# A helical minibinder against holo-[acyl-carrier-protein] synthase

A phenylalanine on one helix of holo-[acyl-carrier-protein] synthase marked this site, lying among aliphatic side chains with arginines around the rim. The starting design was an 85-residue minibinder that laid two helices across that surface. No affinity experiment supports what follows; the structures and the binding outcomes are all predictions.

Target sequence: MAIVGIGTDIVEIGRIEAVVSRSGDRLARRILSPDEWRQYQQHNQLVRFLAKRFAVKEAASKALGTGIRDGLAFTQFEVCNDALGKPSLRLFDQAVVLANRLGVTGMHVTLADERHYACATVIFER

Starting binder sequence: MSEEEREAERQRRRRNAEFRALVAAIDDLRERIDSEEARRLVVRFKDLVLDFLASKDAEEDLAALRELREVLVQMRRVYAEWEAQ

The predicted pose of the binder on its target:
Amino acid sequence: MAIVGIGTDIVEIGRIEAVVSRSGDRLARRILSPDEWRQYQQHNQLVRFLAKRFAVKEAASKALGTGIRDGLAFTQFEVCNDALGKPSLRLFDQAVVLANRLGVTGMHVTLADERHYACATVIFER
Amino acid sequence: MSEEEREAERQRRRRNAEFRALVAAIDDLRERIDSEEARRLVVRFKDLVLDFLASKDAEEDLAALRELREVLVQMRRVYAEWEAQ
């Protein structure tokens, strides 16, 4: 077992709030998977939900070693939670291709937020 | 699908590819610099990323990309100056 990728990202929640205020749901539609979109529509903290998802997806793309490029899109990452609320990650399309190229067999996600910021770290192992 | 629609889709893909390349280049530089000017550029960079992602049309895409290209140019200048000290 070896770590083949690690990424972290910090998102200012107020920045997400400003975008949502002026653009409505355009950001959410661009970055959320279909399942995350359904959760978002029912969530009572929309801005924080988006900030956390954005942070995780940025961290994941960095952990793949490319950032968001080479055909990667935010919708190719999906954040899931188990019954205890522990976050995990699903990959689709090009994100799967890149993860397979690295030999990824395990994915770990952690997420934290405070008054003004959300932070996420993603680790890929093989 | 019309030829016009196919060309619009190709241009959209090109804009998305440029966005991703600019973000990657700026992210790499921002991790190497510790200066106040670089921090101000990072603030502007993060706003522009969200502007692009929330963009409604090609004009807004292009405006954000133009600004991101300027940020990259300035980050390269700041890095060169910072490294030389």
């Amino acid at each position: 077992m070896a770590i083949v990728g690690i990424g972290t990202d910090i998102v200012e929640i107020g920045r997400i709030e400003a975008v949502v205020s002026r653009s409505g749901d355009r950001l959410a539609r661009r970055i959320l998977s279909p399942d995350e979109w359904r959760q978002y529509q029912q969530h009572n903290q929309l801005v924080r939900f988006l900030a956390k998802r954005f942070a995780v997806k940025e961290a994941a793309s960095k952990a793949l070693g490319t950032g968001i490029r080479d055909g990667l899109a935010f919708t190719q990452f999906e954040v899931c939670n188990d019954a205890l609320g522990k976050p995990s990650l699903r990959l689709f399309d090009q994100a799967v291709v890149l993860a397979n190229r690295l030999g990824v067999t395990g994915m770990h996600v952690t997420l934290a937020d405070e008054r003004h910021y959300a932070c996420a770290t993603v680790i890929f192992e093989r | 699908m019309s030829e016009e629609e196919r060309e619009a889709e190709r241009q959209r893909r090109r804009r998305n590819a440029e966005f991703r390349a600019l973000v990657a280049a700026i992210d790499d530089l921002r991790e190497r610099i510790d200066s106040e000017e670089a921090r101000r550029l990072v603030v502007r960079f993060k706003d522009l990323v969200l502007d692009f992602l929330a963009s409604k049309d090609a004009e807004e895409d292009l405006a954000a990309l133009r600004e991101l290209r300027e940020v990259l140019v300035q980050m390269r200048r700041v890095y060169a100056e910072w490294e030389a000290q």

Each mutant was made from, and compared with, the best design at that point, called the baseline.

## Around target E58

The first replacement was D27L, in binder helix 1, where the aspartate sat near the like charge of target E58. The mutant's predicted binding was far weaker than the baseline's. The leucine only grazed target G67, and binder K46 lost its contacts with target I10 and R15. A hydrophobic side chain probably found too little to bury against in this charged neighborhood, and D27 stayed.

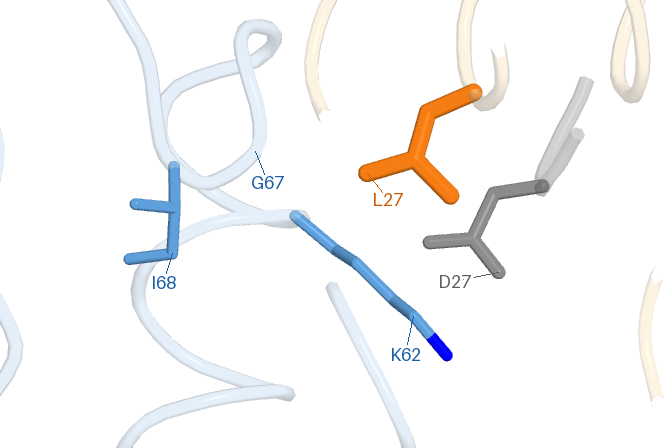
D27L is shown with target K62, G67 and I68, the old side chain in gray, the new one in orange and the target residues in blue. These views use one predicted model apiece and draw its polar contacts as dashes; the text follows the consensus of the predictions, so the two can differ.

In helix 2, V49Q replaced a valine that scarcely reached target F54 and E58. This mutant was expected to bind more tightly, and it became the baseline. The glutamine lay against F54 and hydrogen-bonded to E58, while binder K46 gained a salt bridge to target D9. Glutamine seemed to suit this boundary, offering methylenes to the ring and an amide to the carboxylate.

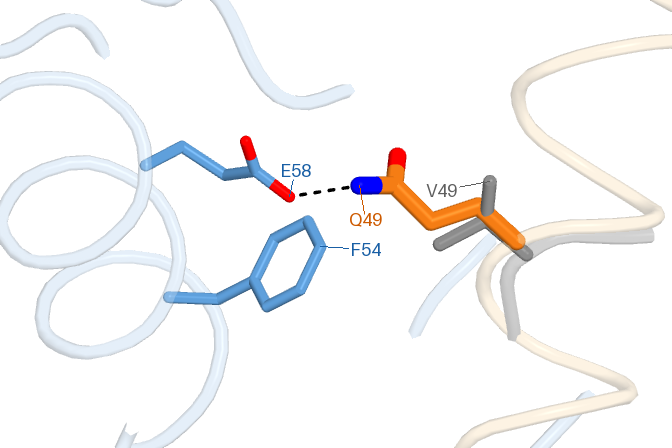
V49Q is shown with target F54 and E58.

## The target's L72 loop and hydrophobic patch

R20W+S55A changed a helix 1 arginine, which rested on target L72 and hydrogen-bonded to its backbone, and a loop serine that brushed target R26. The predicted effect on binding was favorable, and both replacements joined Q49 in the baseline. The tryptophan kept the hydrogen bond and spread over target S61, R69, L72, A73 and F74, whereas A55 remained peripheral. The broad indole was the likelier source of the gain, though neither change was tested alone.

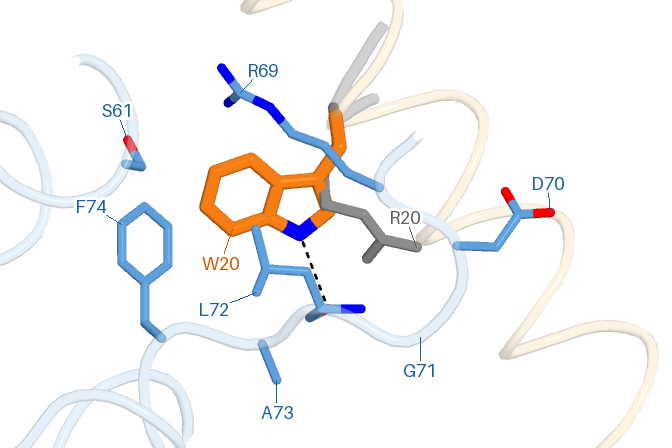
R20W is shown with target S61 and the stretch from R69 to F74.

Q49V+A54G altered the glutamine bonded to target E58 and a helix 2 alanine whose backbone bonded to target R26. Modelled binding was weaker than the baseline's. V49 rested on target F54 without the bond to E58, and G54 kept the backbone contact. Either the lost polar interaction or glycine's loosening of the helix end could have been responsible.

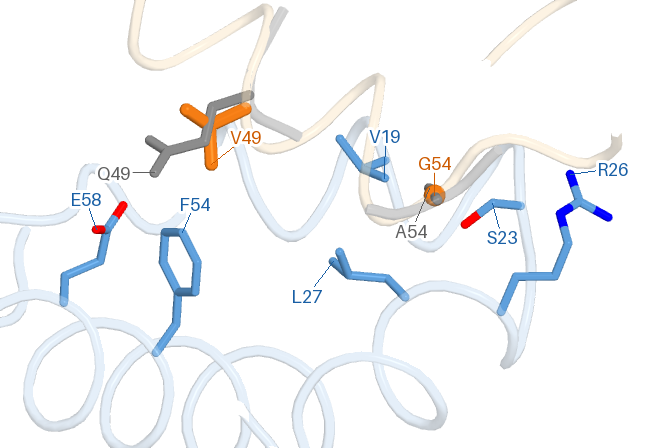
Q49V and A54G are shown with nearby target residues, including R26, L27, F54 and E58.

A17K+L53G replaced a helix 1 alanine at the fringe of target D70 and a helix 2 leucine seated among target L27, R30, F54 and F74. The pair was expected to bind far more weakly. K17 made a salt bridge to D70, and other bridges appeared elsewhere, but G53 hardly met the target. The new charge pairs apparently could not pay for vacating the hydrophobic patch.

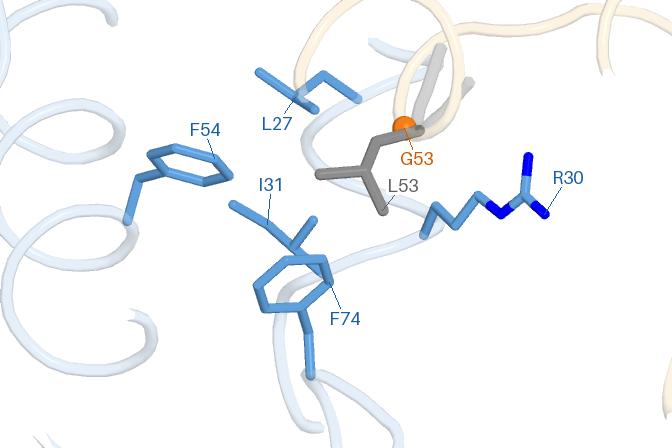
L53G is shown with target L27, R30, I31, F54 and F74.

## Target R15, then the loop and patch again

V43S changed a helix 2 valine in glancing contact with target R15. The computed effect was essentially null, so the baseline stood. S43 made a backbone hydrogen bond to R15, but valine had done the same in the starting design, suggesting that the side chain mattered little.

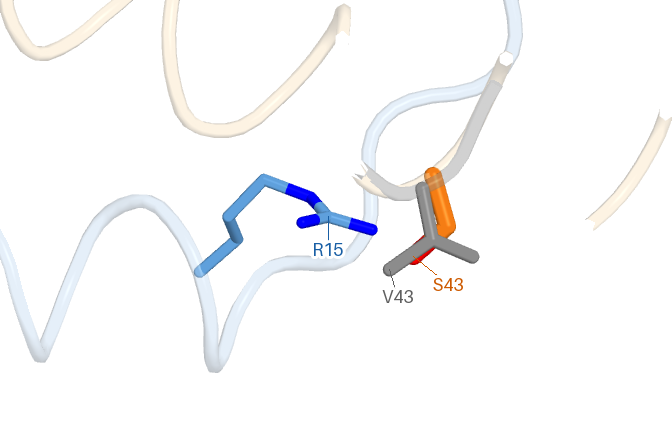
V43S is shown with target R15.

W20F+D28G exchanged the tryptophan covering the target's L72 loop and a helix 1 aspartate with no lasting partner. Predicted binding was on par with the baseline, which was retained. F20 kept the packing on target R69, L72, A73 and F74 but lost S61 and the hydrogen bond to L72; G28 stayed out of contact. An aromatic face therefore seemed more important than the hydrogen bond.

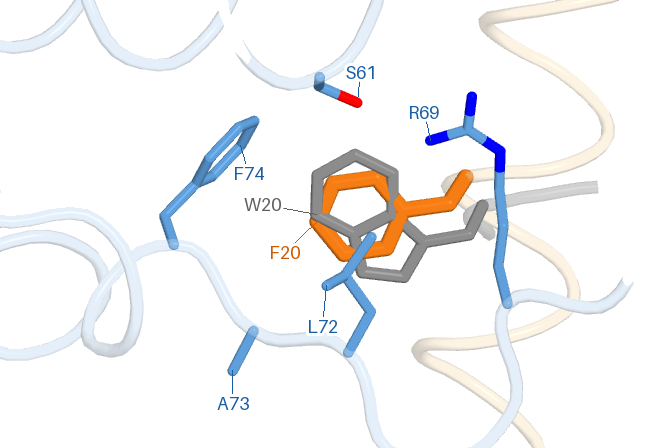
W20F is shown with target S61, R69, L72, A73 and F74.

W20R+Q49V put the starting residues back in place of the tryptophan on that loop and the glutamine bonded to target E58. The expectation was much weaker binding than the baseline's. R20 leaned only on target R69, and V49 on F54. Since this mutant still carried A55, that alanine evidently could not sustain the earlier gains by itself.

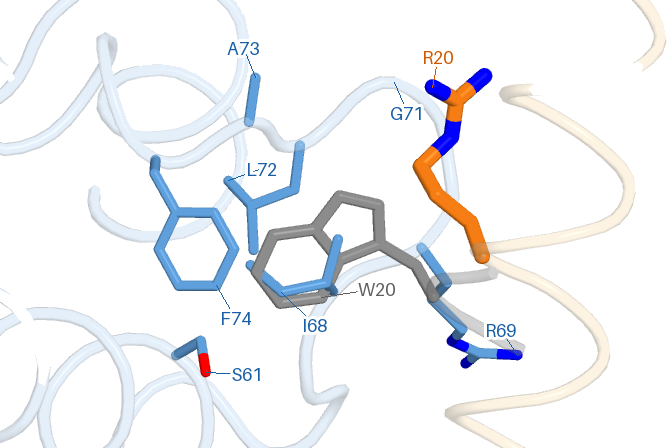
W20R is shown with target residues including S61, R69, L72 and F74.

L53Q changed only the leucine lodged against target L27, R30, F54 and F74. Its predicted effect was strongly unfavorable. The glutamine left those partners for target I31, and binder W20 and K46 each lost some packing. A polar amide probably fitted this greasy patch poorly, which also implicated the missing leucine in A17K+L53G.

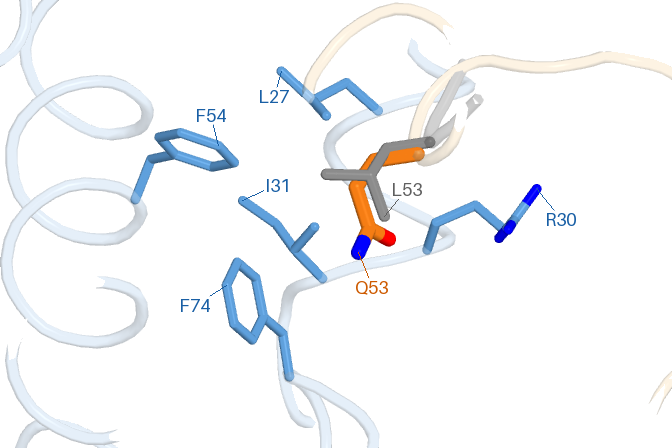
L53Q is shown with target L27, R30, I31, F54 and F74.

## The flanks near target R26, K62 and R69

A24R+A54Y enlarged two alanines: A24 in helix 1, just within reach of target R69, and A54, backbone-bonded to target R26. Computed binding fell far below the baseline's. The mutant could not be placed reliably on the target, so no contacts explained the result. Repulsion from R69 and crowding by the tyrosine were both possible.

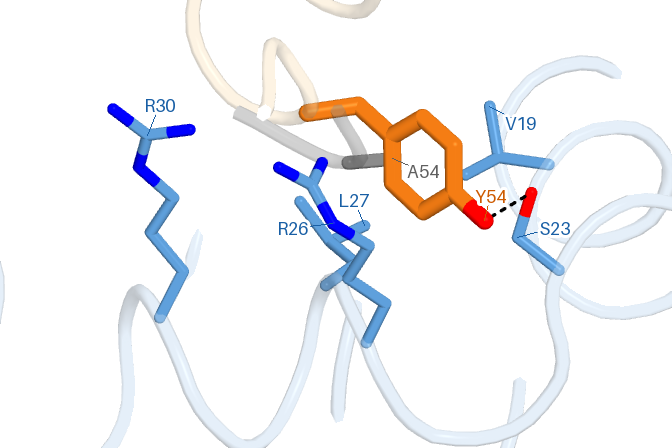
A54Y is shown with target V19, S23, R26, L27 and R30.

D27E lengthened the acid near target E58 by one methylene. The mutant was expected to bind about as tightly as the baseline and was not kept. E27 reached target K62, packing against it and forming a salt bridge. Exposed ion pairs often barely repay the cost of shedding water, which may explain the lack of gain.

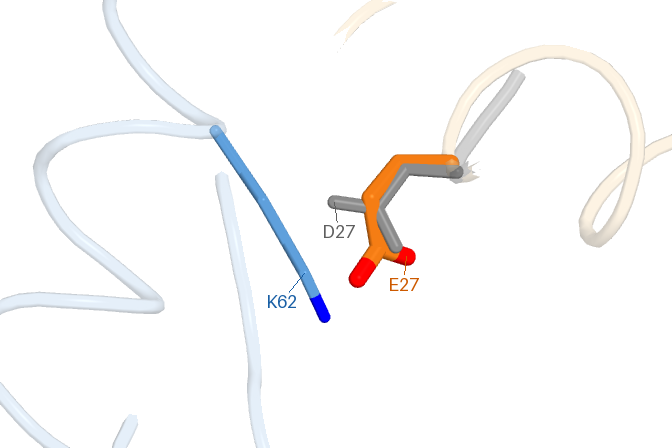
D27E is shown with target K62.

A24Q+F52E replaced the alanine near target R69 and a helix 2 phenylalanine that met target R30 through packing and a backbone hydrogen bond. The modelled effect was neutral, leaving the baseline unchanged. Q24 packed and hydrogen-bonded with target T66 and R69, while E52 kept the backbone bond and traded packing for a salt bridge to R30. The changes may have offset each other, or each may have mattered little.

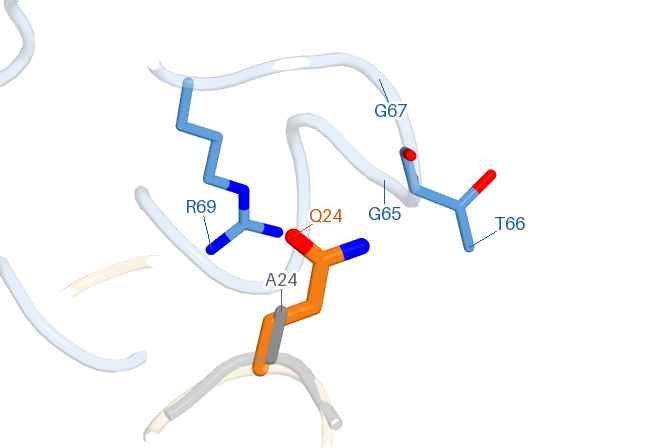
A24Q is shown with target G65, T66, G67 and R69.

W20K+A54Y altered the tryptophan on the target's L72 loop and the alanine beside target R26. Predicted binding was far weaker than the baseline's, and no trustworthy arrangement of the complex emerged. Both mutants carrying Y54 had now behaved this way, casting suspicion on its bulk, although losing the aromatic ring at position 20 might have sufficed here.

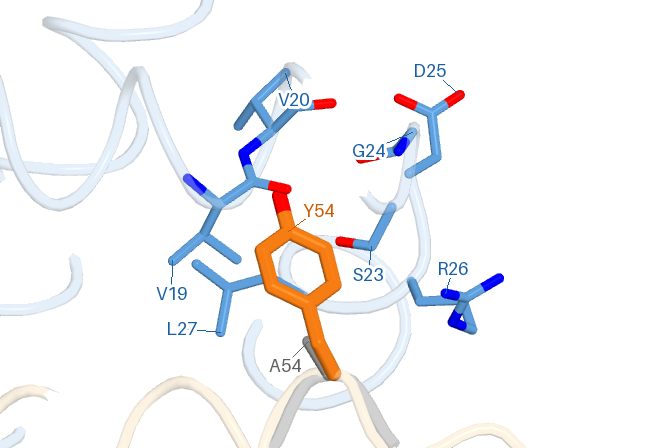
A54Y is shown with the mutant overlaid on the earlier design's pose, near target V19, V20 and S23 through L27.

## Along the target's R15 and R22 helix

K46R+L50V changed two helix 2 residues: the lysine contacted target D9 and R15, and the leucine lay on target R15, I16, V19, L27 and F54. The pair was expected to bind about as tightly as the baseline and was not adopted. R46 kept the D9 salt bridge and bonded to the backbone of target I10, though near the like charge of R15. V50 lost I16 and L27 but held the rest, so a smaller hydrophobe seemed tolerable, at least alongside R46.

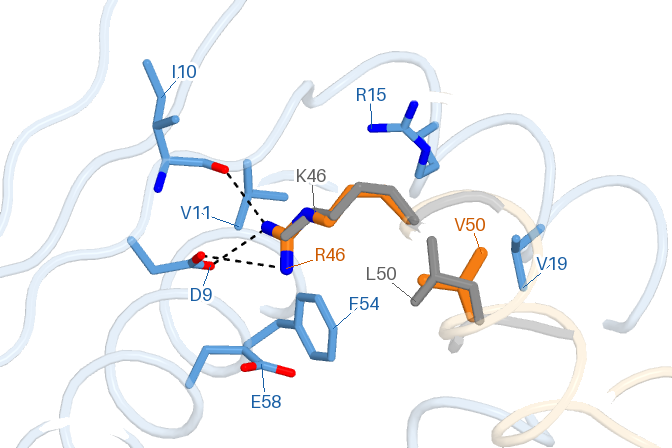
K46R and L50V are shown with target residues including D9, I10, R15, V19 and F54.

D51A replaced the helix 2 aspartate that formed a salt bridge with target R22. The predicted effect was negligible, and the baseline stayed. Alanine found no stable partner, implying that this bridge had contributed little on balance.

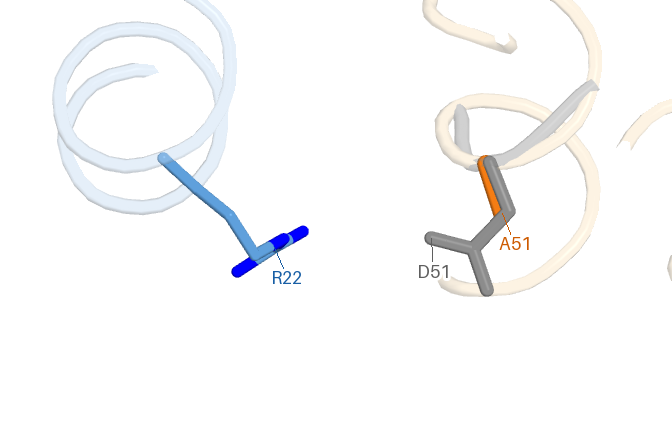
D51A is shown with target R22.

V43E+K56Q changed the valine skimming target R15 and a loop lysine lying against target R26. Modelled binding was level with the baseline's. E43 formed a salt bridge with R15 but approached target E12, binder K46 lost its bridge to target D9, and Q56 kept the R26 packing. The electrostatic gains and losses plausibly cancelled, and neither replacement was kept.

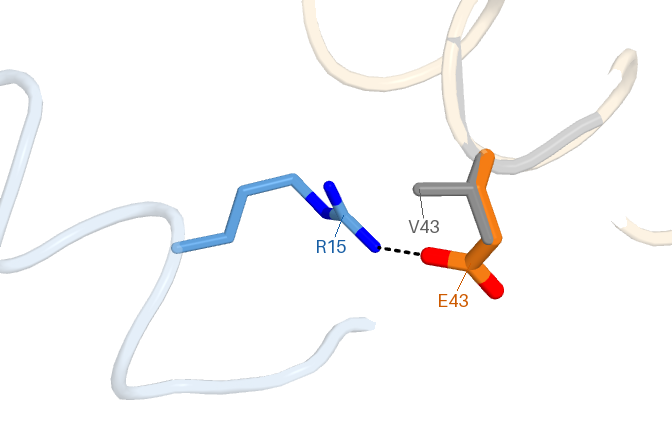
V43E is shown with target R15.

## The whole interface

The best design was R20W+V49Q+S55A, predicted to bind far better than the start, with a confidently modelled interface.

Final binder sequence: MSEEEREAERQRRRRNAEFWALVAAIDDLRERIDSEEARRLVVRFKDLQLDFLAAKDAEEDLAALRELREVLVQMRRVYAEWEAQ

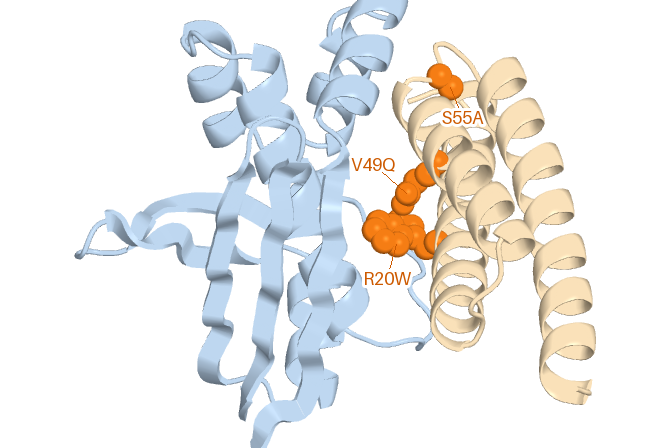
The final complex is shown with the target in pale blue, the binder in pale orange and the side chains that differ from the start as orange spheres.

The predictions favored a binder anchored by leucine at position 53, against target L27, F54 and F74, and by an aromatic ring at position 20, tryptophan or apparently phenylalanine, over the target's L72 loop. They also favored glutamine at binder position 49 to reach target E58, with leucine or possibly valine at 50 continuing the hydrophobic contact.

The rim was more permissive: salt bridges added or removed at binder positions 27, 43, 51 and 52 came with little change in predicted binding. The models argued most directly against a polar residue such as glutamine at 53 and leucine in place of the acid at 27. On the less direct evidence of paired replacements, they also disfavored glycine at 53, a basic side chain at 20 and a bulky ring at 54.